Substitutions in a minibinder against RecX

The starting design is a 94-residue minibinder that lays its third helix against the regulatory protein RecX from Bdellovibrionales. All structures and binding outcomes here are computed predictions, with no laboratory measurement behind them.

Target sequence: MEDAKKRYLKALNKAADLLARRNHSEKELRDKLIKFFEEDLIDQVVAEAVERRWLLPPEELAESAARSWSRSLKSARYIQEQLKKRGLPHVEWHEEEELEKMRALLKKKFRFDEDDLLQLDYETRTKAYRFLKYRGFTDGLIRKVIHEQF

Starting design: GFTLEELRAFLDAAEVRLVREAPSPRTIRREVEATVRQLKALAAASAPSLSDEEKEEVELLAIEFKITTKRQWRERQRERAARGEVPALDEDAD

Co-folded model of the target and the binder:
């Protein structure tokens, strides 16, 4: 086997190991491969991955990733930032889903039922606000949840 | 020695079995690696009868097997989790 073929198969194996762990965008794959291989070789590896359909279409990948992050109660802001970082298209989000994420996070973190939230003091409301801010929710959405709960 | 089609059939059978039977992410990883080692041993034993193009195809088959088997296994686990048969997988690992 020629030395050039051996180098190509080595690069292709590295790409395969990445893709086997989870789906990657083309940008993610290139960003990880550039650490080890020259650009011309990466172009060939990516072309092979596209031809063999080892990469999902960008829209499908973006929606799948956004759904997974939402199940982990990540904010829409966090999700969009992660999609941009990976070169993936925007995924539409809905305010009510963000509110539900925040309610679930508050229930989990502070062990509230919704009825208990109406009796929280100023200190606890401040802690809840800071926690949701740390999780990346915007002030407007946090205020809306806190108005509902307090 | 084994032909290219026999080596392909070996991987196809392994894929079907592992996707249906592997109980965990650790097991699917371990068994995929073991299967690739077995394929390479079979190919080495068949090297005098395989053309250079066929040897290259065996390498590509191994690569594709690694990707597709793990993906199909994960998809099956998602379907099973949706039916309540197993816990949901952690899909956010980098």
């Amino acid at each position: 086997m020629e030395d050039a073929k051996k180098r190509y198969l080595k690069a292709l194996n590295k790409a395969a190991d990445l893709l086997a762990r989870r789906n990657h965008s083309e940008k993610e794959l290139r960003d990880k491969l550039i650490k080890f291989f020259e650009e011309d070789l990466i172009d060939q590896v990516v072309a092979e991955a596209v031809e063999r359909r080892w990469l999902l279409p960008p829209e499908e990948l973006a929606e799948s990733a956004a759904r997974s992050w939402s199940r982990s109660l990540k904010s829409a802001r966090y999700i969009q930032e992660q999609l941009k970082k990976r070169g993936l298209p925007h995924v539409e989000w809905h305010e009510e889903e963000e509110l539900e994420k925040m309610r679930a996070l508050l229930k989990k973190k502070f062990r509230f039922d919704e009825d208990d939230l109406l009796q929280l003091d100023y200190e606890t409301r401040t802690k809840a606000y800071r926690f949701l801010k740390y999780r990346g929710f915007t002030d407007g959405l946090i205020r809306k949840v806190i108005h509902e709960q307090f | 020695g084994f032909t290219l089609e026999e080596l392909r059939a070996f991987l196809d059978a392994a894929e079907v079995r592992l996707v249906r039977e592997a109980p965990s992410p650790r097991t699917i990883r371990r068994e995929v690696e073991a299967t690739v080692r077995q394929l390479k041993a079979l190919a080495a034993a068949s090297a005098p009868s395989l053309s250079d193009e066929e040897k290259e195809e065996v390498e590509l088959l191994a690569i594709e097997f690694k990707i597709t088997t793990k993906r199909q296994w994960r998809e099956r686990q998602r379907e099973r989790a949706a039916r309540g048969e197993v816990p949901a997988l952690d899909e956010d690992a980098d």

Binder I63 and I67 cover a largely nonpolar patch formed by target L12, N13, A16, L19 and W54, while binder E59 rests on target L9 and binder K70 on target A20. Salt bridges join binder E56, E64, K66 and the tail residue D94 to target K5, R52, D17 and R22, respectively. Binder R71 hydrogen-bonds to target N23 and the backbone of W54. Each design is compared with the parent sequence, meaning the best one so far.

With E57A, predicted binding is about the same, and the parent sequence stays. Neither side chain at this third-helix position makes steady contact with RecX. Binder E64 loses its salt bridge to target R52 at no apparent cost.

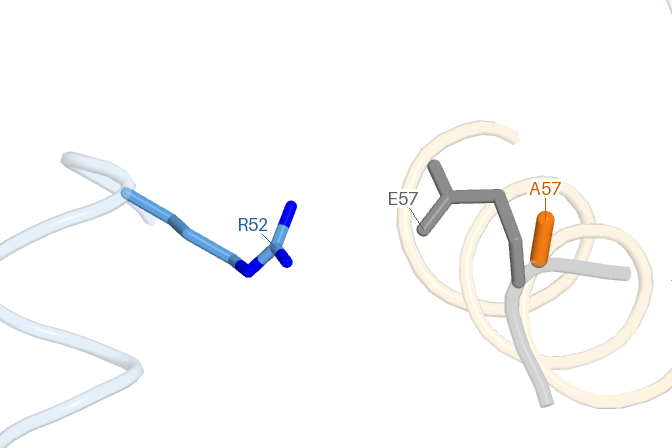
E57A and target R52, with the old side chain in gray, the new one in orange and the target in blue. Dashes in these pictures mark polar contacts in a single prediction; the description keeps to bonds found in a majority of the models.

A93K+D94E also leaves predicted binding level and is not kept. In the binder's tail, K93 gives up alanine's faint contact with target R22, while E94 lies against target R21 and R22 without the salt bridge that aspartate made.

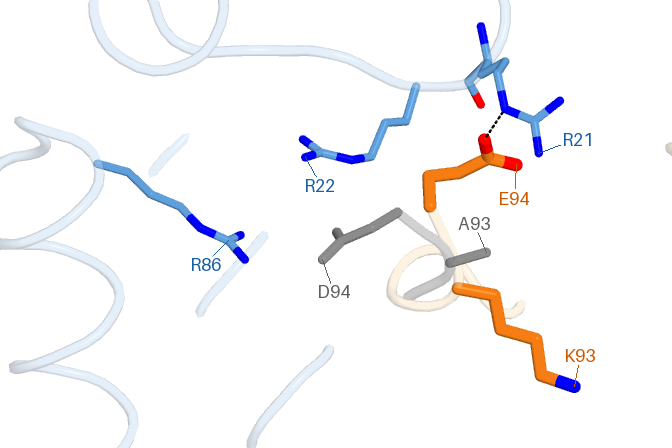
A93K+D94E with target R21, R22 and R86.

The E56V design is predicted to bind better and becomes the parent sequence. Glutamate paired with target K5, whereas valine nestles against target M1, K5 and L9. Nonpolar contact seems worth more here than an ion pair, even though the bridge from binder E64 to target R52 also disappears.

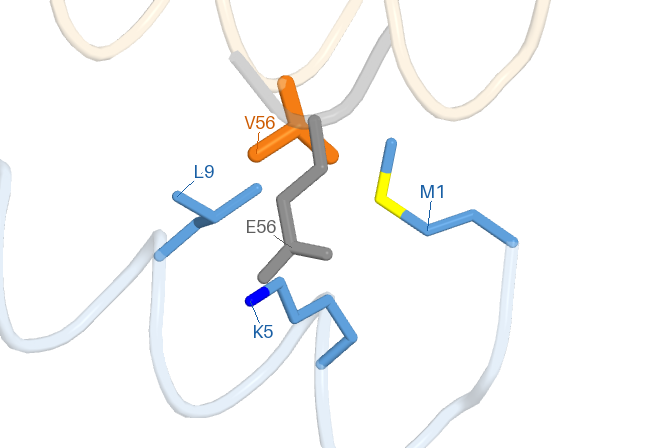
E56V with target M1, K5 and L9.

I63M gives a better predicted binder and is carried forward. Methionine meets the same target residues as isoleucine: L12, N13, A16 and W54. Nearby, binder I67 gains target A20, while binder V56 loses target M1. The longer, flexible side chain may fit the patch more closely, though its contacts alone do not explain the gain.

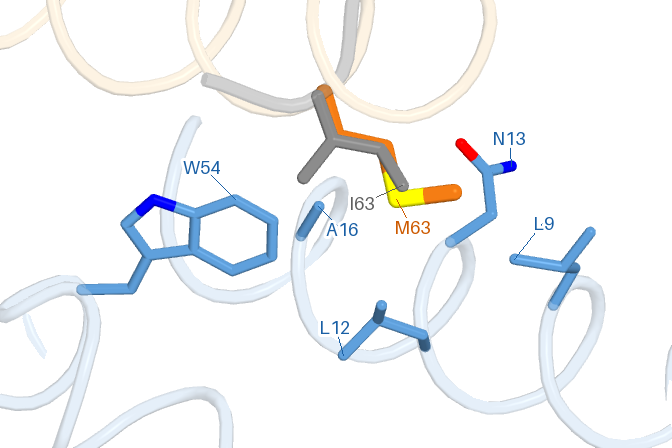
I63M with target L9, L12, N13, A16 and W54.

K70H makes little difference to predicted binding and is set aside. Histidine sits on target A20 as lysine did. The binder's tail gains salt bridges to target R86 and K32, without evident benefit.

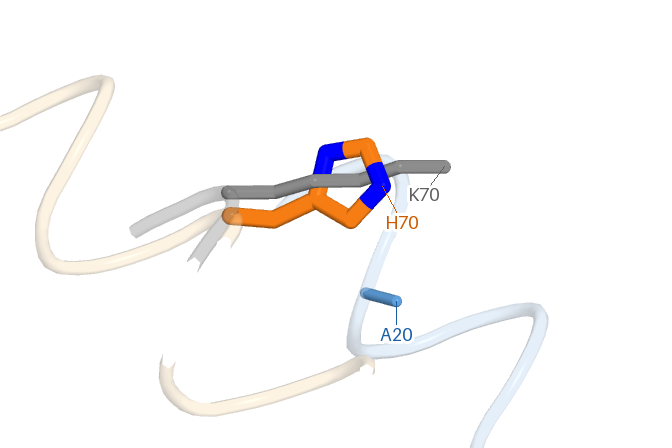
K70H beside target A20.

The D94S design is predicted to bind about as well as the parent sequence, which is retained. In that parent, binder D94 no longer has a steady partner. Serine brings backbone hydrogen bonds with target R22 and K32, but these may count for little at a presumably mobile chain end.

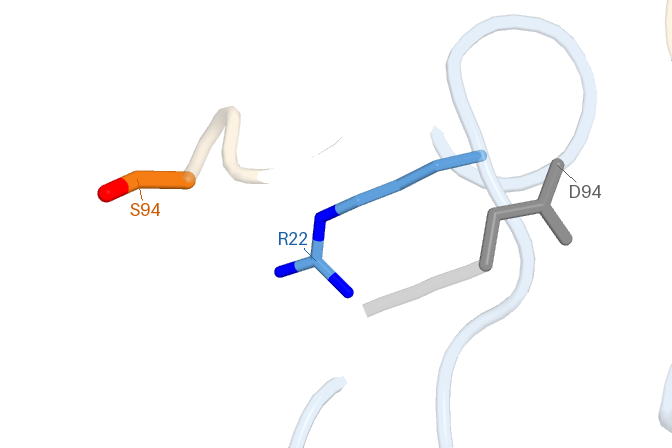
D94S near target R22, with the old binder laid onto the new pose.

M63V yields a poorer predicted binder, so methionine stays. Valine still touches target L12, A16 and W54 but misses N13. Binder V56 also loses target L9, and binder I67 loses target A20. A short, branched side chain probably underfills this site and changes how the helix sits.

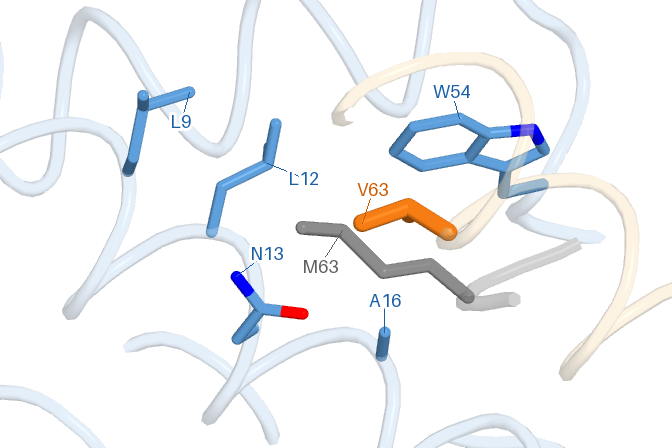
M63V with target L9, L12, N13, A16 and W54.

Predicted binding holds steady with L60I, which is not adopted. Leucine leans on target R52, and isoleucine adds target L12 and W54. Binder E64 regains its bridge to target R52, but binder R71 stops resting against target W54, so gains and losses may cancel.

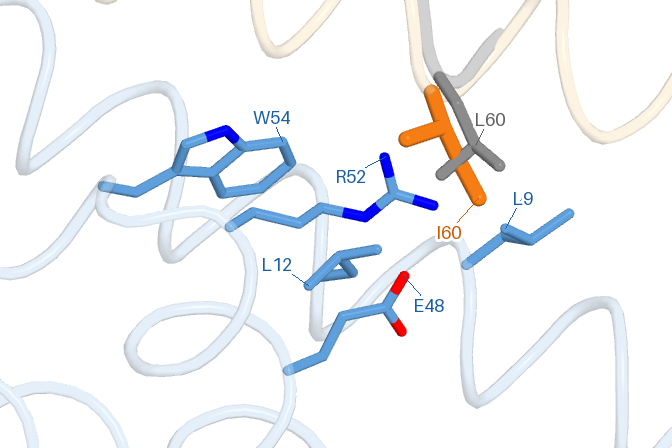
L60I with target L9, L12, E48, R52 and W54.

The I67R design is predicted to bind far worse and is discarded. Isoleucine lay among target A16, L19, A20 and W54. With arginine, the binder cannot be placed reliably, so its contacts are unknown. The likely cause is a long, charged side chain forced into the nonpolar center of the interface.

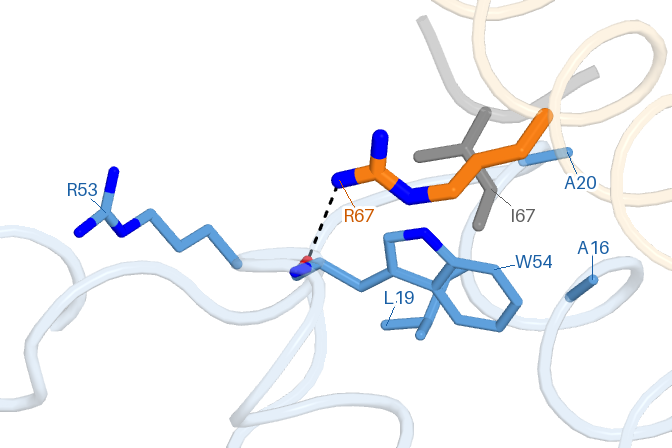
I67R with target A16, L19, A20, R53 and W54.

E59M has no appreciable effect on predicted binding and is dropped. Glutamate only grazes target L9 in the parent sequence, and methionine settles against it. Binder V56 already covers that leucine, which may leave little to gain.

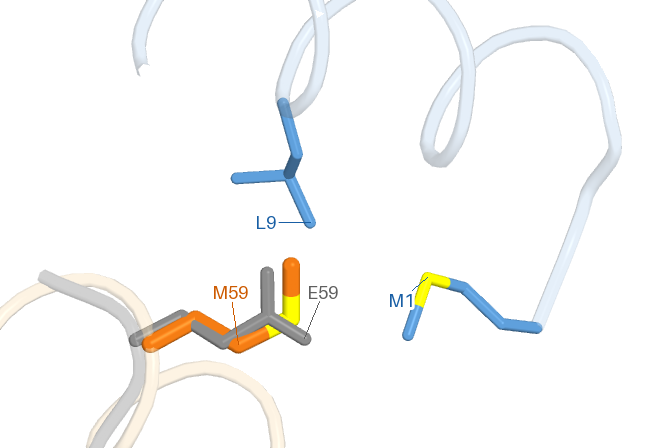
E59M with target M1 and L9.

E59Q likewise matches the parent sequence in predicted binding and does not replace it. Glutamine just brushes target M1 and L9, while the binder's tail picks up polar contacts with target R22 and K32. The negative charge at binder position 59 appears dispensable.

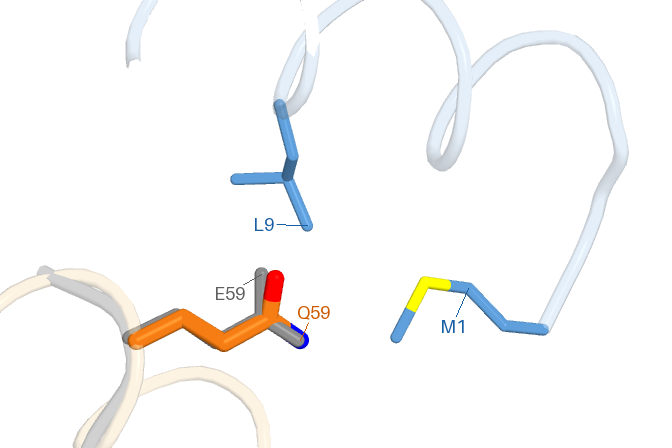
E59Q with target M1 and L9.

K70E+D92V is predicted to bind better, and both substitutions enter the parent sequence. Binder E70 lies on target A20, as lysine did. In the tail, aspartate only skimmed target S68 and W69, whereas V92 fits against target A65, S68 and W69 and makes backbone hydrogen bonds with target R22 and R86. Binder M63 also reaches target L9. A nonpolar anchor for the tail is a plausible explanation, but neither substitution is tested alone, so neither can take the credit.

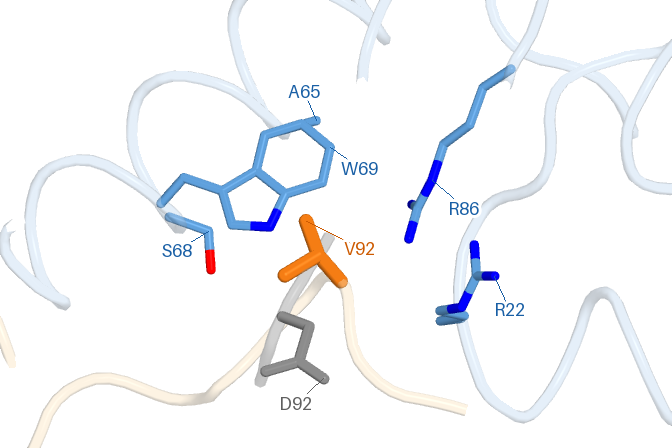
D92V with target R22, A65, S68, W69 and R86.

E64R+R74M is a far poorer predicted binder and is rejected. Binder E64 had a salt bridge to target R52 and a hydrogen bond to target W54, but arginine keeps only a glancing contact with W54 and may be repelled by R52. Binder R74 hydrogen-bonded to the backbone of target A20 and R21, which methionine's side chain cannot do, and M74 finds no steady partner. Either change on the third helix, or both, could be responsible.

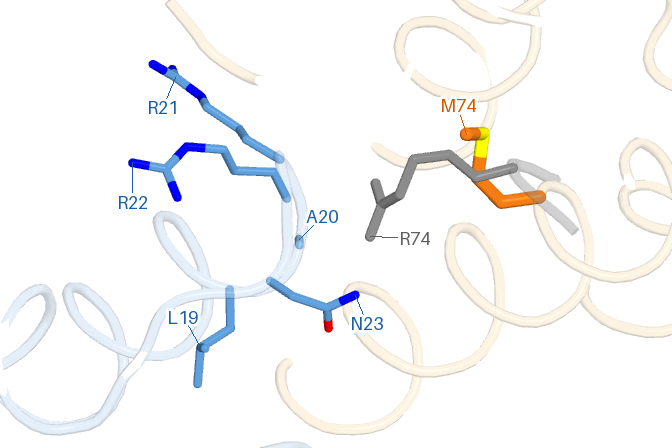
R74M with target L19, A20, R21, R22 and N23.

With K66L, the design is predicted to bind worse, so lysine remains. Its hydrogen bond to target N13 and salt bridge to target D17 give way to a leucine contact with target A20, which binder E70 no longer touches. This polar edge of the patch seems to need a complementary polar partner.

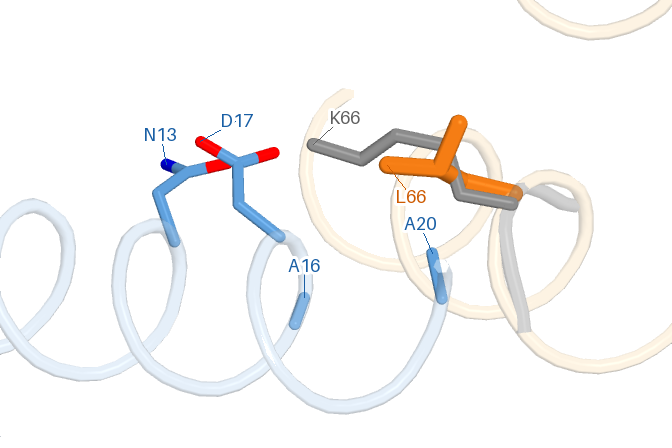
K66L with target N13, A16, D17 and A20.

E59W leaves predicted binding essentially unchanged and is not taken up. Glutamate has no steady contact in this parent sequence, while tryptophan lies across target L9 and K10. As with methionine, extra contact from this position appears to add little.

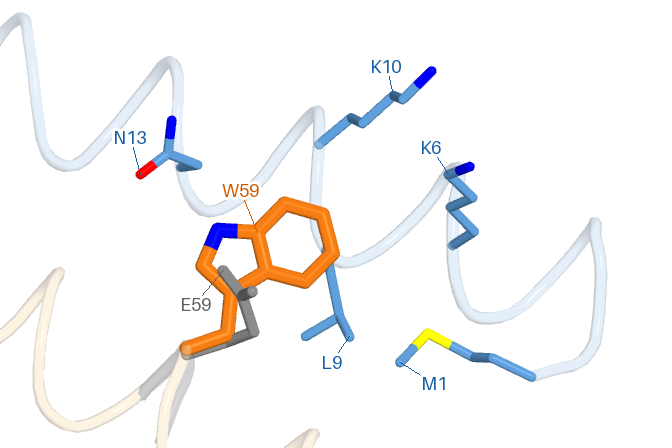
E59W with target M1, K6, L9, K10 and N13.

The best design overall is E56V+I63M+K70E+D92V. It is predicted to bind far better than the starting design, and its interface is modelled with confidence.

Final design: GFTLEELRAFLDAAEVRLVREAPSPRTIRREVEATVRQLKALAAASAPSLSDEEKVEVELLAMEFKITTERQWRERQRERAARGEVPALDEVAD

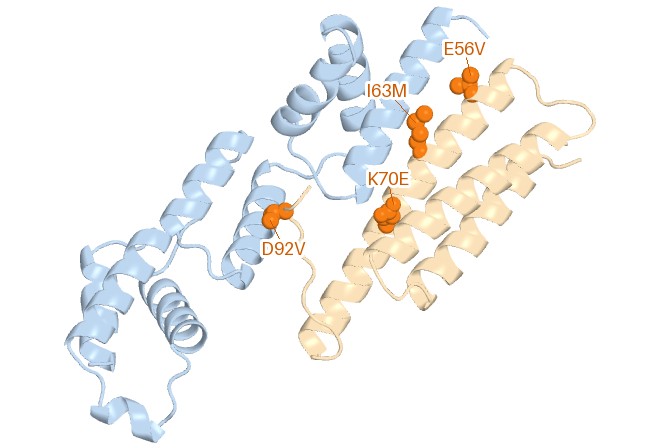
The final complex, with the target in pale blue, the binder in pale orange and the side chains changed from the start as orange spheres.

Against RecX, the predictions favor a helix with a nonpolar face: valine at binder position 56 against target M1, K5 and L9, methionine over isoleucine or valine at 63, and isoleucine at 67 on the patch around target A16 and W54. At the rim, they favor keeping binder K66 opposite target N13 and D17, and keeping binder E64 and R74, tested only together, opposite target R52 and the backbone of A20 and R21. They also favor binder E70 combined with V92, the latter beside target W69.

The changes to avoid are arginine at binder position 67, a shortened side chain at 63, leucine at 66 and the E64R+R74M pair. The substitutions tried at 57, 59, 60, 93 and 94 leave predicted binding about the same, even where they add contacts.